User: The target is a bacterial polymerase beta nucleotidyltransferase domain-containing protein.

Target sequence: MDHMIVQCLREAVPDLLAVYRFGSFGTDAERLESDLDIAFLAEASPSHVKRWRLAQEMATMFGREVDLIDLAQATTVFRMQVIAHGRRIWCADEVRVETYADYVFSSYARLNEERRWILQDIRERGNIYGG

Starting nanobody, numbered sequentially along its chain: EVQLVESGGGLVKPGGSLRLSCAASGFTFSDSFMFWFRQAPGKEREFVSAISGGGITYYADSVKGRFTISRDNAKNSLYLQMNSLRAEDTAVYYCVTTILVGGFFDLYWGQGTLVTVSS

Backbone model:
């Protein structure tokens, strides 16, 4: 299955850099049929229409719903989730993908630090949260 | 409870080497995504290196070729071999992991180990 997923994406997305699977894949609960959750990284993002069409074609091919996510248009939190908790099933260029992941890791750590500081400051000052 | 305990920091001359260790407990280490971050005085925390549960490694440009991340799943331990150390590598080094809690992923940080690179 993973080889076919990668093949479909490589044919449709000429500047493809990496492909990931994420979500609840590999659990026994998946026998109830679950979405095929796929994320990709590319130098040039395909249009929303092309991505949607590709997801429908893959859904027909694999017989299940396909959620196809472009990491270049995702939030920092979602990018971190995919890289750290998903499974990378294909990579075109280790150096370029590593550089992207480095930015995601640094960005997420900064975001997490700022969020904790802001919440702590609000709690200590007794602001609008009443707490 | 998640615990990450770093060790192996110290004073070393430029060009020298150190090996950092992190003992992990309170979570399934073999599946975990592990990081080293560092923080120099007056600066923000900076990504250094990471390793996935499957062994895929990541390095910041500033340490690539000099530092090597590794893990030993049997000992629940993470390592950072630091070679060709430079003054700009002086920092507190943190072992870090990310774990799903209550529907979102949060970062868990060790207490840090100080590395000083000085003549």
């Amino acid at each position: 299955m993973d080889h076919m997923i990668v093949q479909c994406l490589r044919e449709a997305v000429p500047d493809l850099l990496a492909v990931y699977r994420f979500g609840s894949f590999g659990t026994d609960a998946e026998r109830l049929e679950s979405d095929l959750d796929i994320a990709f990284l590319a130098e040039a993002s395909p249009s929303h229409v092309k991505r949607w069409r590709l997801a429908q074609e893959m859904a027909t091919m694999f017989g299940r719903e396909v959620d196809l996510i472009d990491l270049a248009q995702a939030t920092t939190v979602f990018r971190m989730q995919v890289i750290a908790h998903g499974r990378r099933i294909w990579c075109a260029d280790e150096v370029r993908v590593e550089t992207y992941a480095d930015y995601v890791f640094s960005s997420y750590a900064r975001l997490n630090e700022e969020r904790r500081w802001i919440l702590q400051d609000i709690r200590e000052r007794g602001n609008i949260y009443g707490g | 409870e998640v615990q990450l305990v770093e060790s192996g920091g110290g004073l070393v001359k430029p060009g020298g080497s150190l090996r950092l260790s992190c003992a992990a407990s309170g979570f399934t280490f073999s599946d975990s995504f592990m990081f080293w971050f560092r923080q120099a005085p007056g600066k923000e925390r900076e990504f250094v290196s990471a390793i996935s549960g499957g062994g895929i490694t990541y390095y910041a440009d500033s340490v690539k070729g000099r530092f090597t991340i590794s893990r030993d799943n049997a000992k629940n331990s993470l390592y950072l071999q630091m070679n060709s150390l430079r003054a700009e590598d002086t920092a507190v080094y943190y072992c870090v992991t990310t774990i799903l809690v209550g529907g979102f992923f949060d970062l868990y940080w060790g207490q840090g180990t100080l590395v000083t690179v000085s003549s």

Reply: All structures and effects discussed here are computed predictions, plausible but untested by experiment.

User: The first step is F33I, in CDR1, where the binder's Phe33 rests against target Ile83, Ala84 and Phe105. How does its predicted affinity compare with the starting design's?

Reply: It falls far short, so the start remains the incumbent. No reliable binding arrangement emerges. Possibly a short, branched side chain cannot cover this nonpolar patch as a flat ring does.

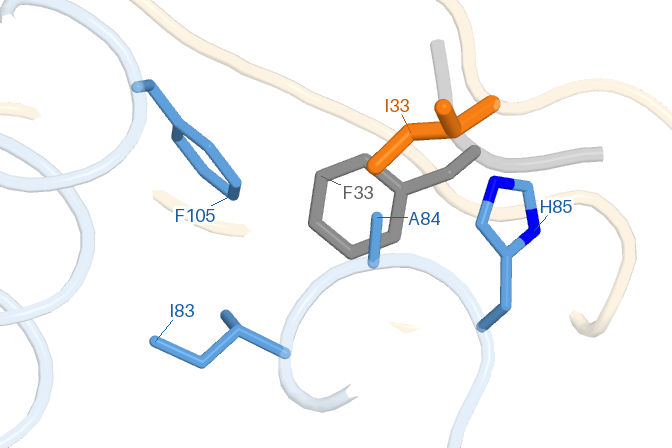
F33I is shown with the old side chain in gray, the new one in orange, and target Ile83, Ala84, His85 and Phe105 in blue. Each close-up shows one of several predicted models, with close polar atoms joined by dashes; the description keeps to bonds found in a majority of the models.

User: In CDR2, Ile56 lies against target Arg88. For predicted binding, is I56S an upgrade or a downgrade?

Reply: A large downgrade, with the binder's placement left uncertain. Isoleucine can cover the hydrocarbon stretch of an arginine, which small, polar serine probably does poorly.

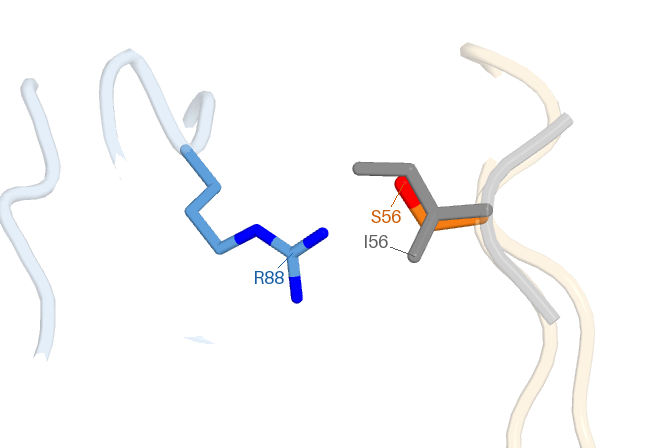
I56S is shown beside target Arg88.

User: Nearby, binder Tyr58 touches target Glu98, Ala101 and Phe105. Does Y58F improve complementarity?

Reply: No, predicted binding worsens sharply. The replacement removes only a hydroxyl, and without a dependable model of the complex, the contacts cannot explain the drop.

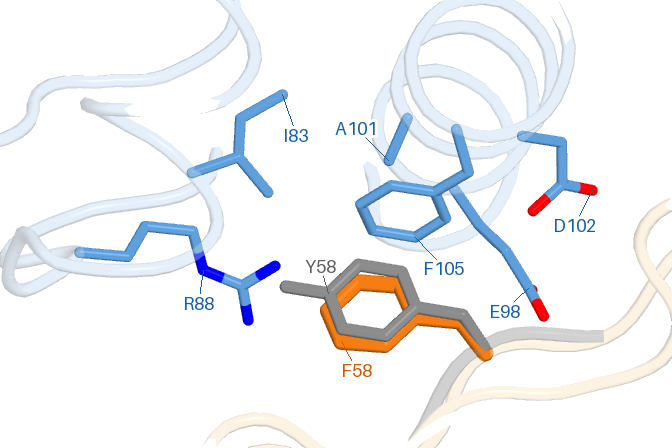
Y58F is overlaid on the earlier design's pose, near target Glu98, Ala101 and Phe105.

User: Asp106, in CDR3, hydrogen-bonds to target Asn112. How does D106G compare with the incumbent?

Reply: Its expected affinity is far lower, and it has no convincing docked position. Glycine removes the carboxylate, a good hydrogen-bond acceptor, and may also loosen the loop.

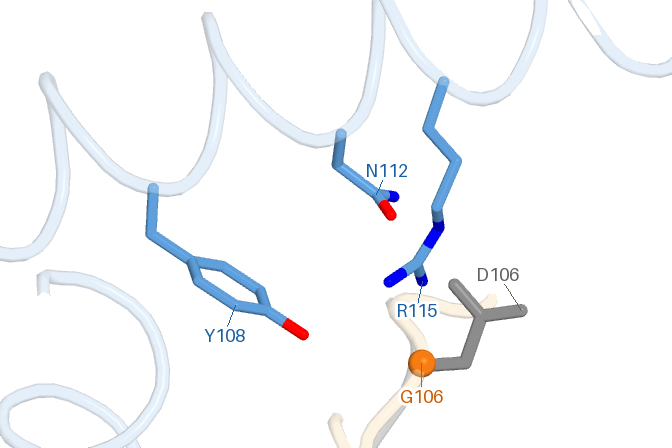
D106G is shown with target Tyr108, Asn112 and Arg115.

User: Tyr59, in CDR2, makes a backbone hydrogen bond to target Glu98. Is Y59H an upgrade or a downgrade?

Reply: A predicted upgrade, and it becomes the incumbent. His59 keeps that bond. Elsewhere, binder Asp61 no longer sits close to target Asp102, while binder Phe105 loses a backbone hydrogen bond to target Tyr108. Less repulsion between the two aspartates may account for the gain.

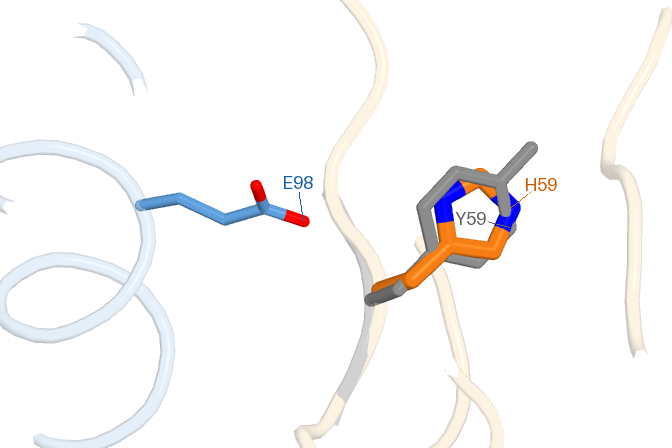
Y59H is shown beside target Glu98.

User: Gly54, also in CDR2, has no consistent contact with the target. Does G54D improve the fit?

Reply: Predicted binding does improve, and the incumbent now carries G54D/Y59H. Asp54 makes no lasting contact either, so the interface offers no explanation. Replacing a flexible glycine might steady the loop.

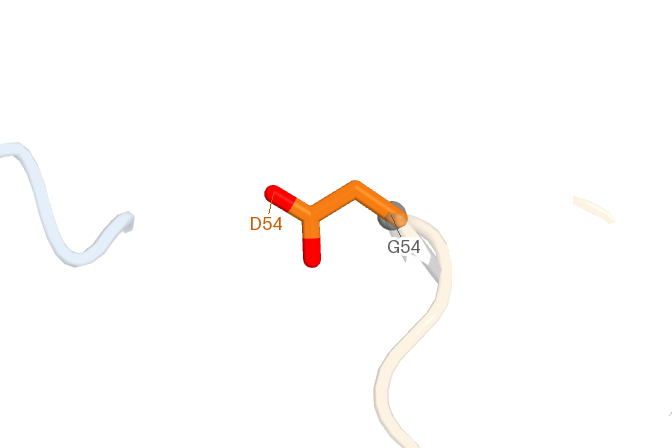
G54D is shown with no target residue close enough to draw.

User: Leu107, in CDR3, nestles against target Tyr108, Ala109 and Asn112. How does L107S measure up to the incumbent?

Reply: It falls far short in predicted affinity, and the model cannot place it reliably. Serine is probably too small and polar to fill leucine's place on this target helix.

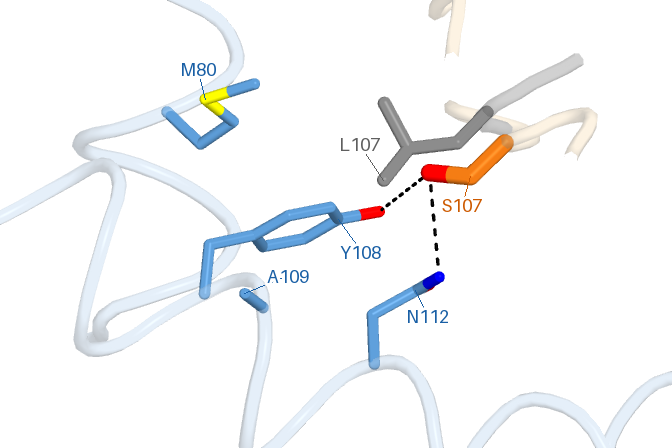
L107S is shown with target Met80, Tyr108, Ala109 and Asn112.

User: F33R replaces the binder ring that meets target Ile83, Ala84 and Phe105. Is it an upgrade or a downgrade?

Reply: A steep downgrade in modelled binding, with no trustworthy complex to inspect. Arginine brings a flexible, charged side chain to a nonpolar patch, where shedding its water would likely be costly.

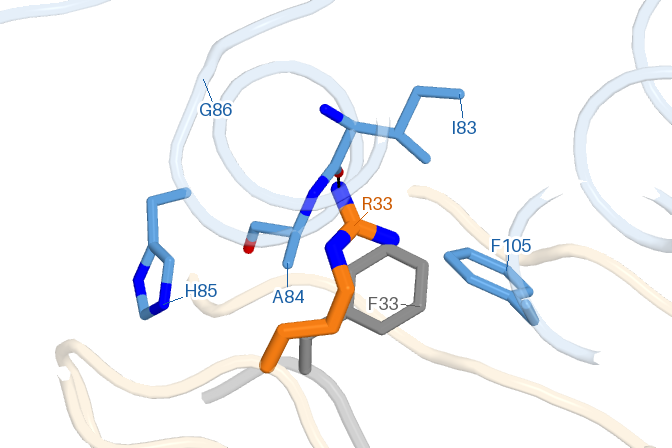
F33R is shown with target Ile83, Ala84, His85, Gly86 and Phe105.

User: Ile99, in CDR3, only grazes target His85. Does I99L improve complementarity?

Reply: No, predicted binding worsens. Leu99 still just brushes that histidine, but binder Thr98 loses its hydrogen bond and packing with it, and binder Leu100 loses contact with it too. Moving the side chain's branch point may shift the loop that positions these neighbours.

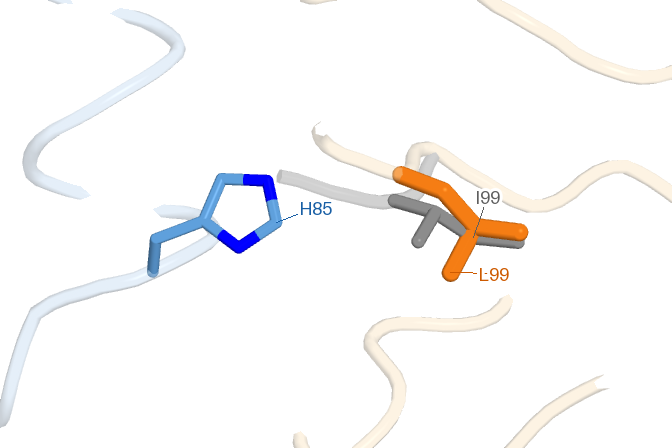
I99L is shown beside target His85.

User: The next step is F33Y, at the binder phenylalanine facing target Ile83, Ala84 and Phe105. How does it compare with the incumbent?

Reply: It is predicted to bind far less well, and its placement is unresolved. Since tyrosine keeps the ring, aromatic character alone seems insufficient. The added hydroxyl may lack room or a polar partner.

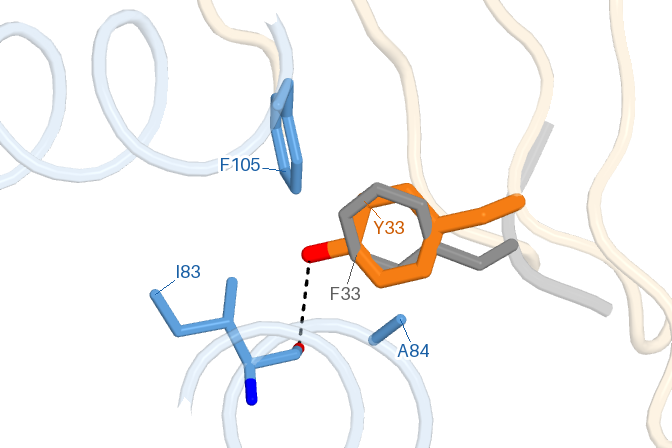
F33Y is shown with target Ile83, Ala84 and Phe105.

User: The binder's own Phe105, in CDR3, now contacts target Val77, Met80, Gln81, His85 and Tyr108. Is F105L an upgrade or a downgrade?

Reply: An upgrade in computed binding, making G54D/Y59H/F105L the incumbent. Leu105 gives up target Val77 and His85, keeps Met80, Gln81 and Tyr108, and regains the backbone hydrogen bond to Tyr108. Binder Leu100 also reaches target Gln81. The smaller hydrophobic side chain may let the loop settle better, despite touching less itself.

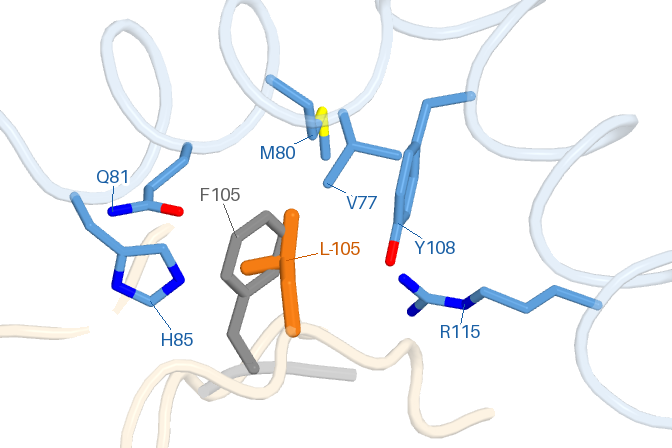
F105L is shown with target Val77, Met80, Gln81, His85 and Tyr108.

User: Binder Leu107 sits against target Tyr108, Ala109 and Asn112. Does L107Y improve complementarity?

Reply: No, expected binding worsens greatly. Tyr107 trades target Ala109 for Met80. Binder Thr98 stops packing against target Met80 and His85, and binder Leu105 shifts from target Gln81 to His85. The bulky ring seems to displace its neighbours. Together with the serine result, this suggests a site suited to a medium-sized nonpolar side chain.

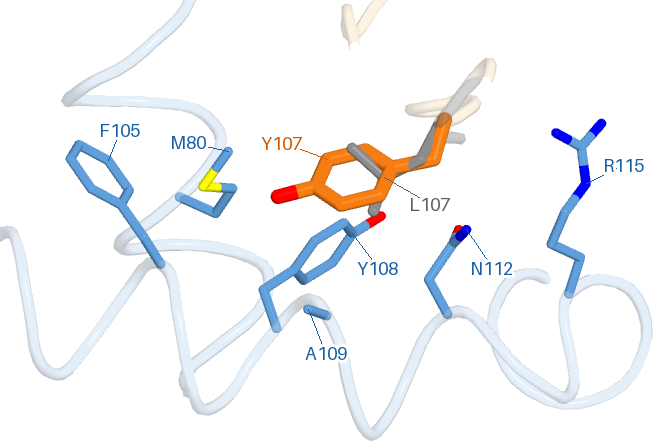
L107Y is shown with target Met80, Tyr108, Ala109 and Asn112.

User: Phe35, in CDR1, presses against target Met80 and Phe105. How does F35V compare with the incumbent?

Reply: It falls far below it in predicted affinity. Val35 makes no persistent contact. Binder Phe33 picks up target Met80, and binder Phe37 target Phe105, but binder Arg45 loses its salt bridge to target Glu113, and binder Thr98 lets go of target His85. Valine is probably too short to bridge the gap, and the rearrangement apparently cannot compensate.

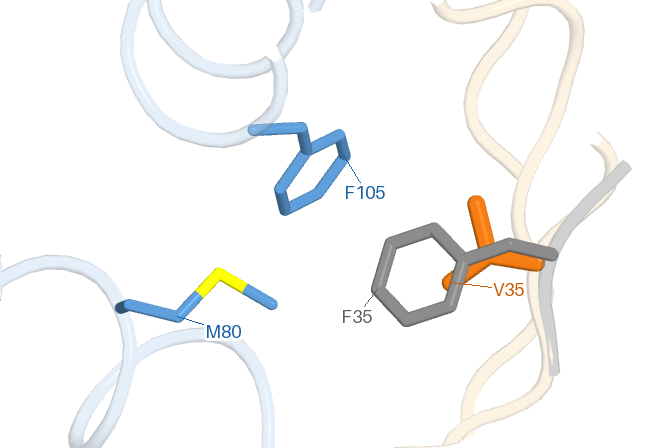
F35V is shown with target Met80 and Phe105.

User: Y58F comes up again, now on G54D/Y59H/F105L, where binder Tyr58 still touches target Glu98, Ala101 and Phe105. Is it an upgrade or a downgrade?

Reply: Neither; the prediction is a sideways move, and the incumbent keeps tyrosine. Phe58 touches the same residues, suggesting that the ring does the work here. The same replacement fares far worse in the starting design, so its effect appears to depend on the rest of the binder.

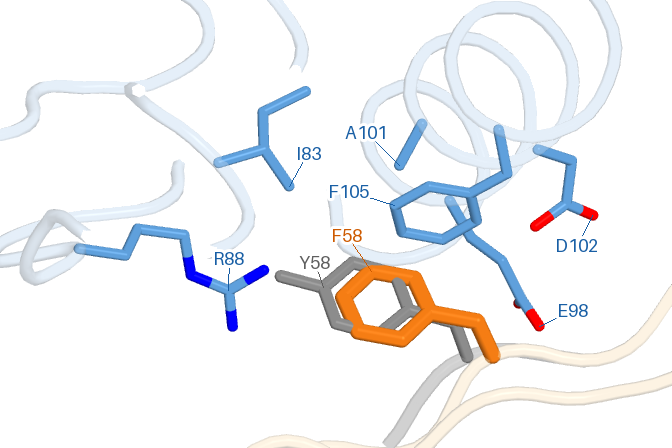
Y58F is shown with target Glu98, Ala101 and Phe105.

User: F35P replaces the binder ring lying against target Met80 and Phe105. Does it improve the fit?

Reply: No, modelled binding is much weaker. Pro35 has no stable contact, binder Phe33 moves from target Ile83 to Met80, and binder Thr98 loses its packing against target Met80 and His85. Like valine, proline probably leaves the ring's space unfilled, and it may also distort the backbone.

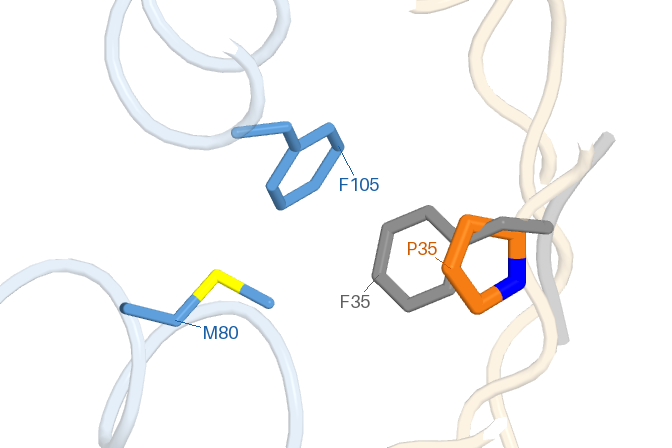
F35P is shown with target Met80 and Phe105.

User: F33I also returns, with binder Phe33 still against target Ile83, Ala84 and Phe105. How does it compare with this incumbent?

Reply: It again falls far short in predicted affinity. Ile33 keeps target Ala84 and Phe105 but misses Ile83, and binder Thr98 loses its hydrogen bond to target His85. With arginine and tyrosine also faring poorly, the site appears to need both phenylalanine's reach and its wholly nonpolar ring.

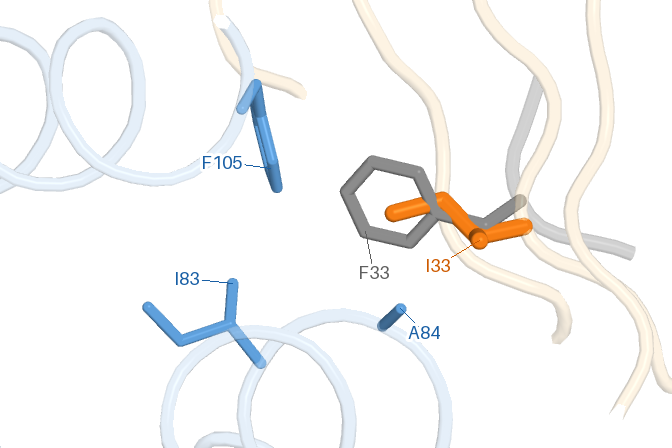
F33I is shown with target Ile83, Ala84 and Phe105.

User: Which design is best overall?

Reply: G54D/Y59H/F105L, which has a confidently modelled interface and is predicted to bind far better than the start.

Its sequence: EVQLVESGGGLVKPGGSLRLSCAASGFTFSDSFMFWFRQAPGKEREFVSAISGDGITYHADSVKGRFTISRDNAKNSLYLQMNSLRAEDTAVYYCVTTILVGGFLDLYWGQGTLVTVSS

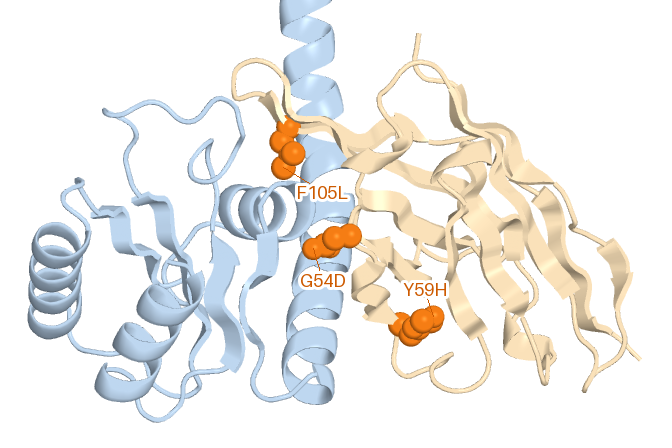
The whole final complex is shown with the target in pale blue, the binder in pale orange and the G54D/Y59H/F105L side chains as orange spheres.

User: What does this target want from a binder?

Reply: The predictions favor a nonpolar core over target Met80, Ile83, Ala84 and Phe105, built on phenylalanines at binder positions 33 and 35. Beside it, they favor binder Ile56 against target Arg88 and an aromatic ring at 58, where tyrosine is the safer choice.

In CDR3, they favor leucines at 105 and 107 against target Tyr108, and Asp106, which in the final model hydrogen-bonds to target Asn112 and forms a salt bridge with target Arg116. Binder Ile99 seems to help hold its neighbour Thr98 against target His85, a contact eroded in several poorer variants. Binder Asp54 and His59 are also preferred, probably for indirect reasons. Salt bridges from binder Arg45 and Lys64 to target Glu113 and Glu98, respectively, add to the modelled interface, though no step tests them directly.

The predictions argue against shrinking binder positions 33 or 35, adding polarity at 33, placing serine at 56 or 107, glycine at 106 or leucine at 99, and putting bulky rings at 105 or 107.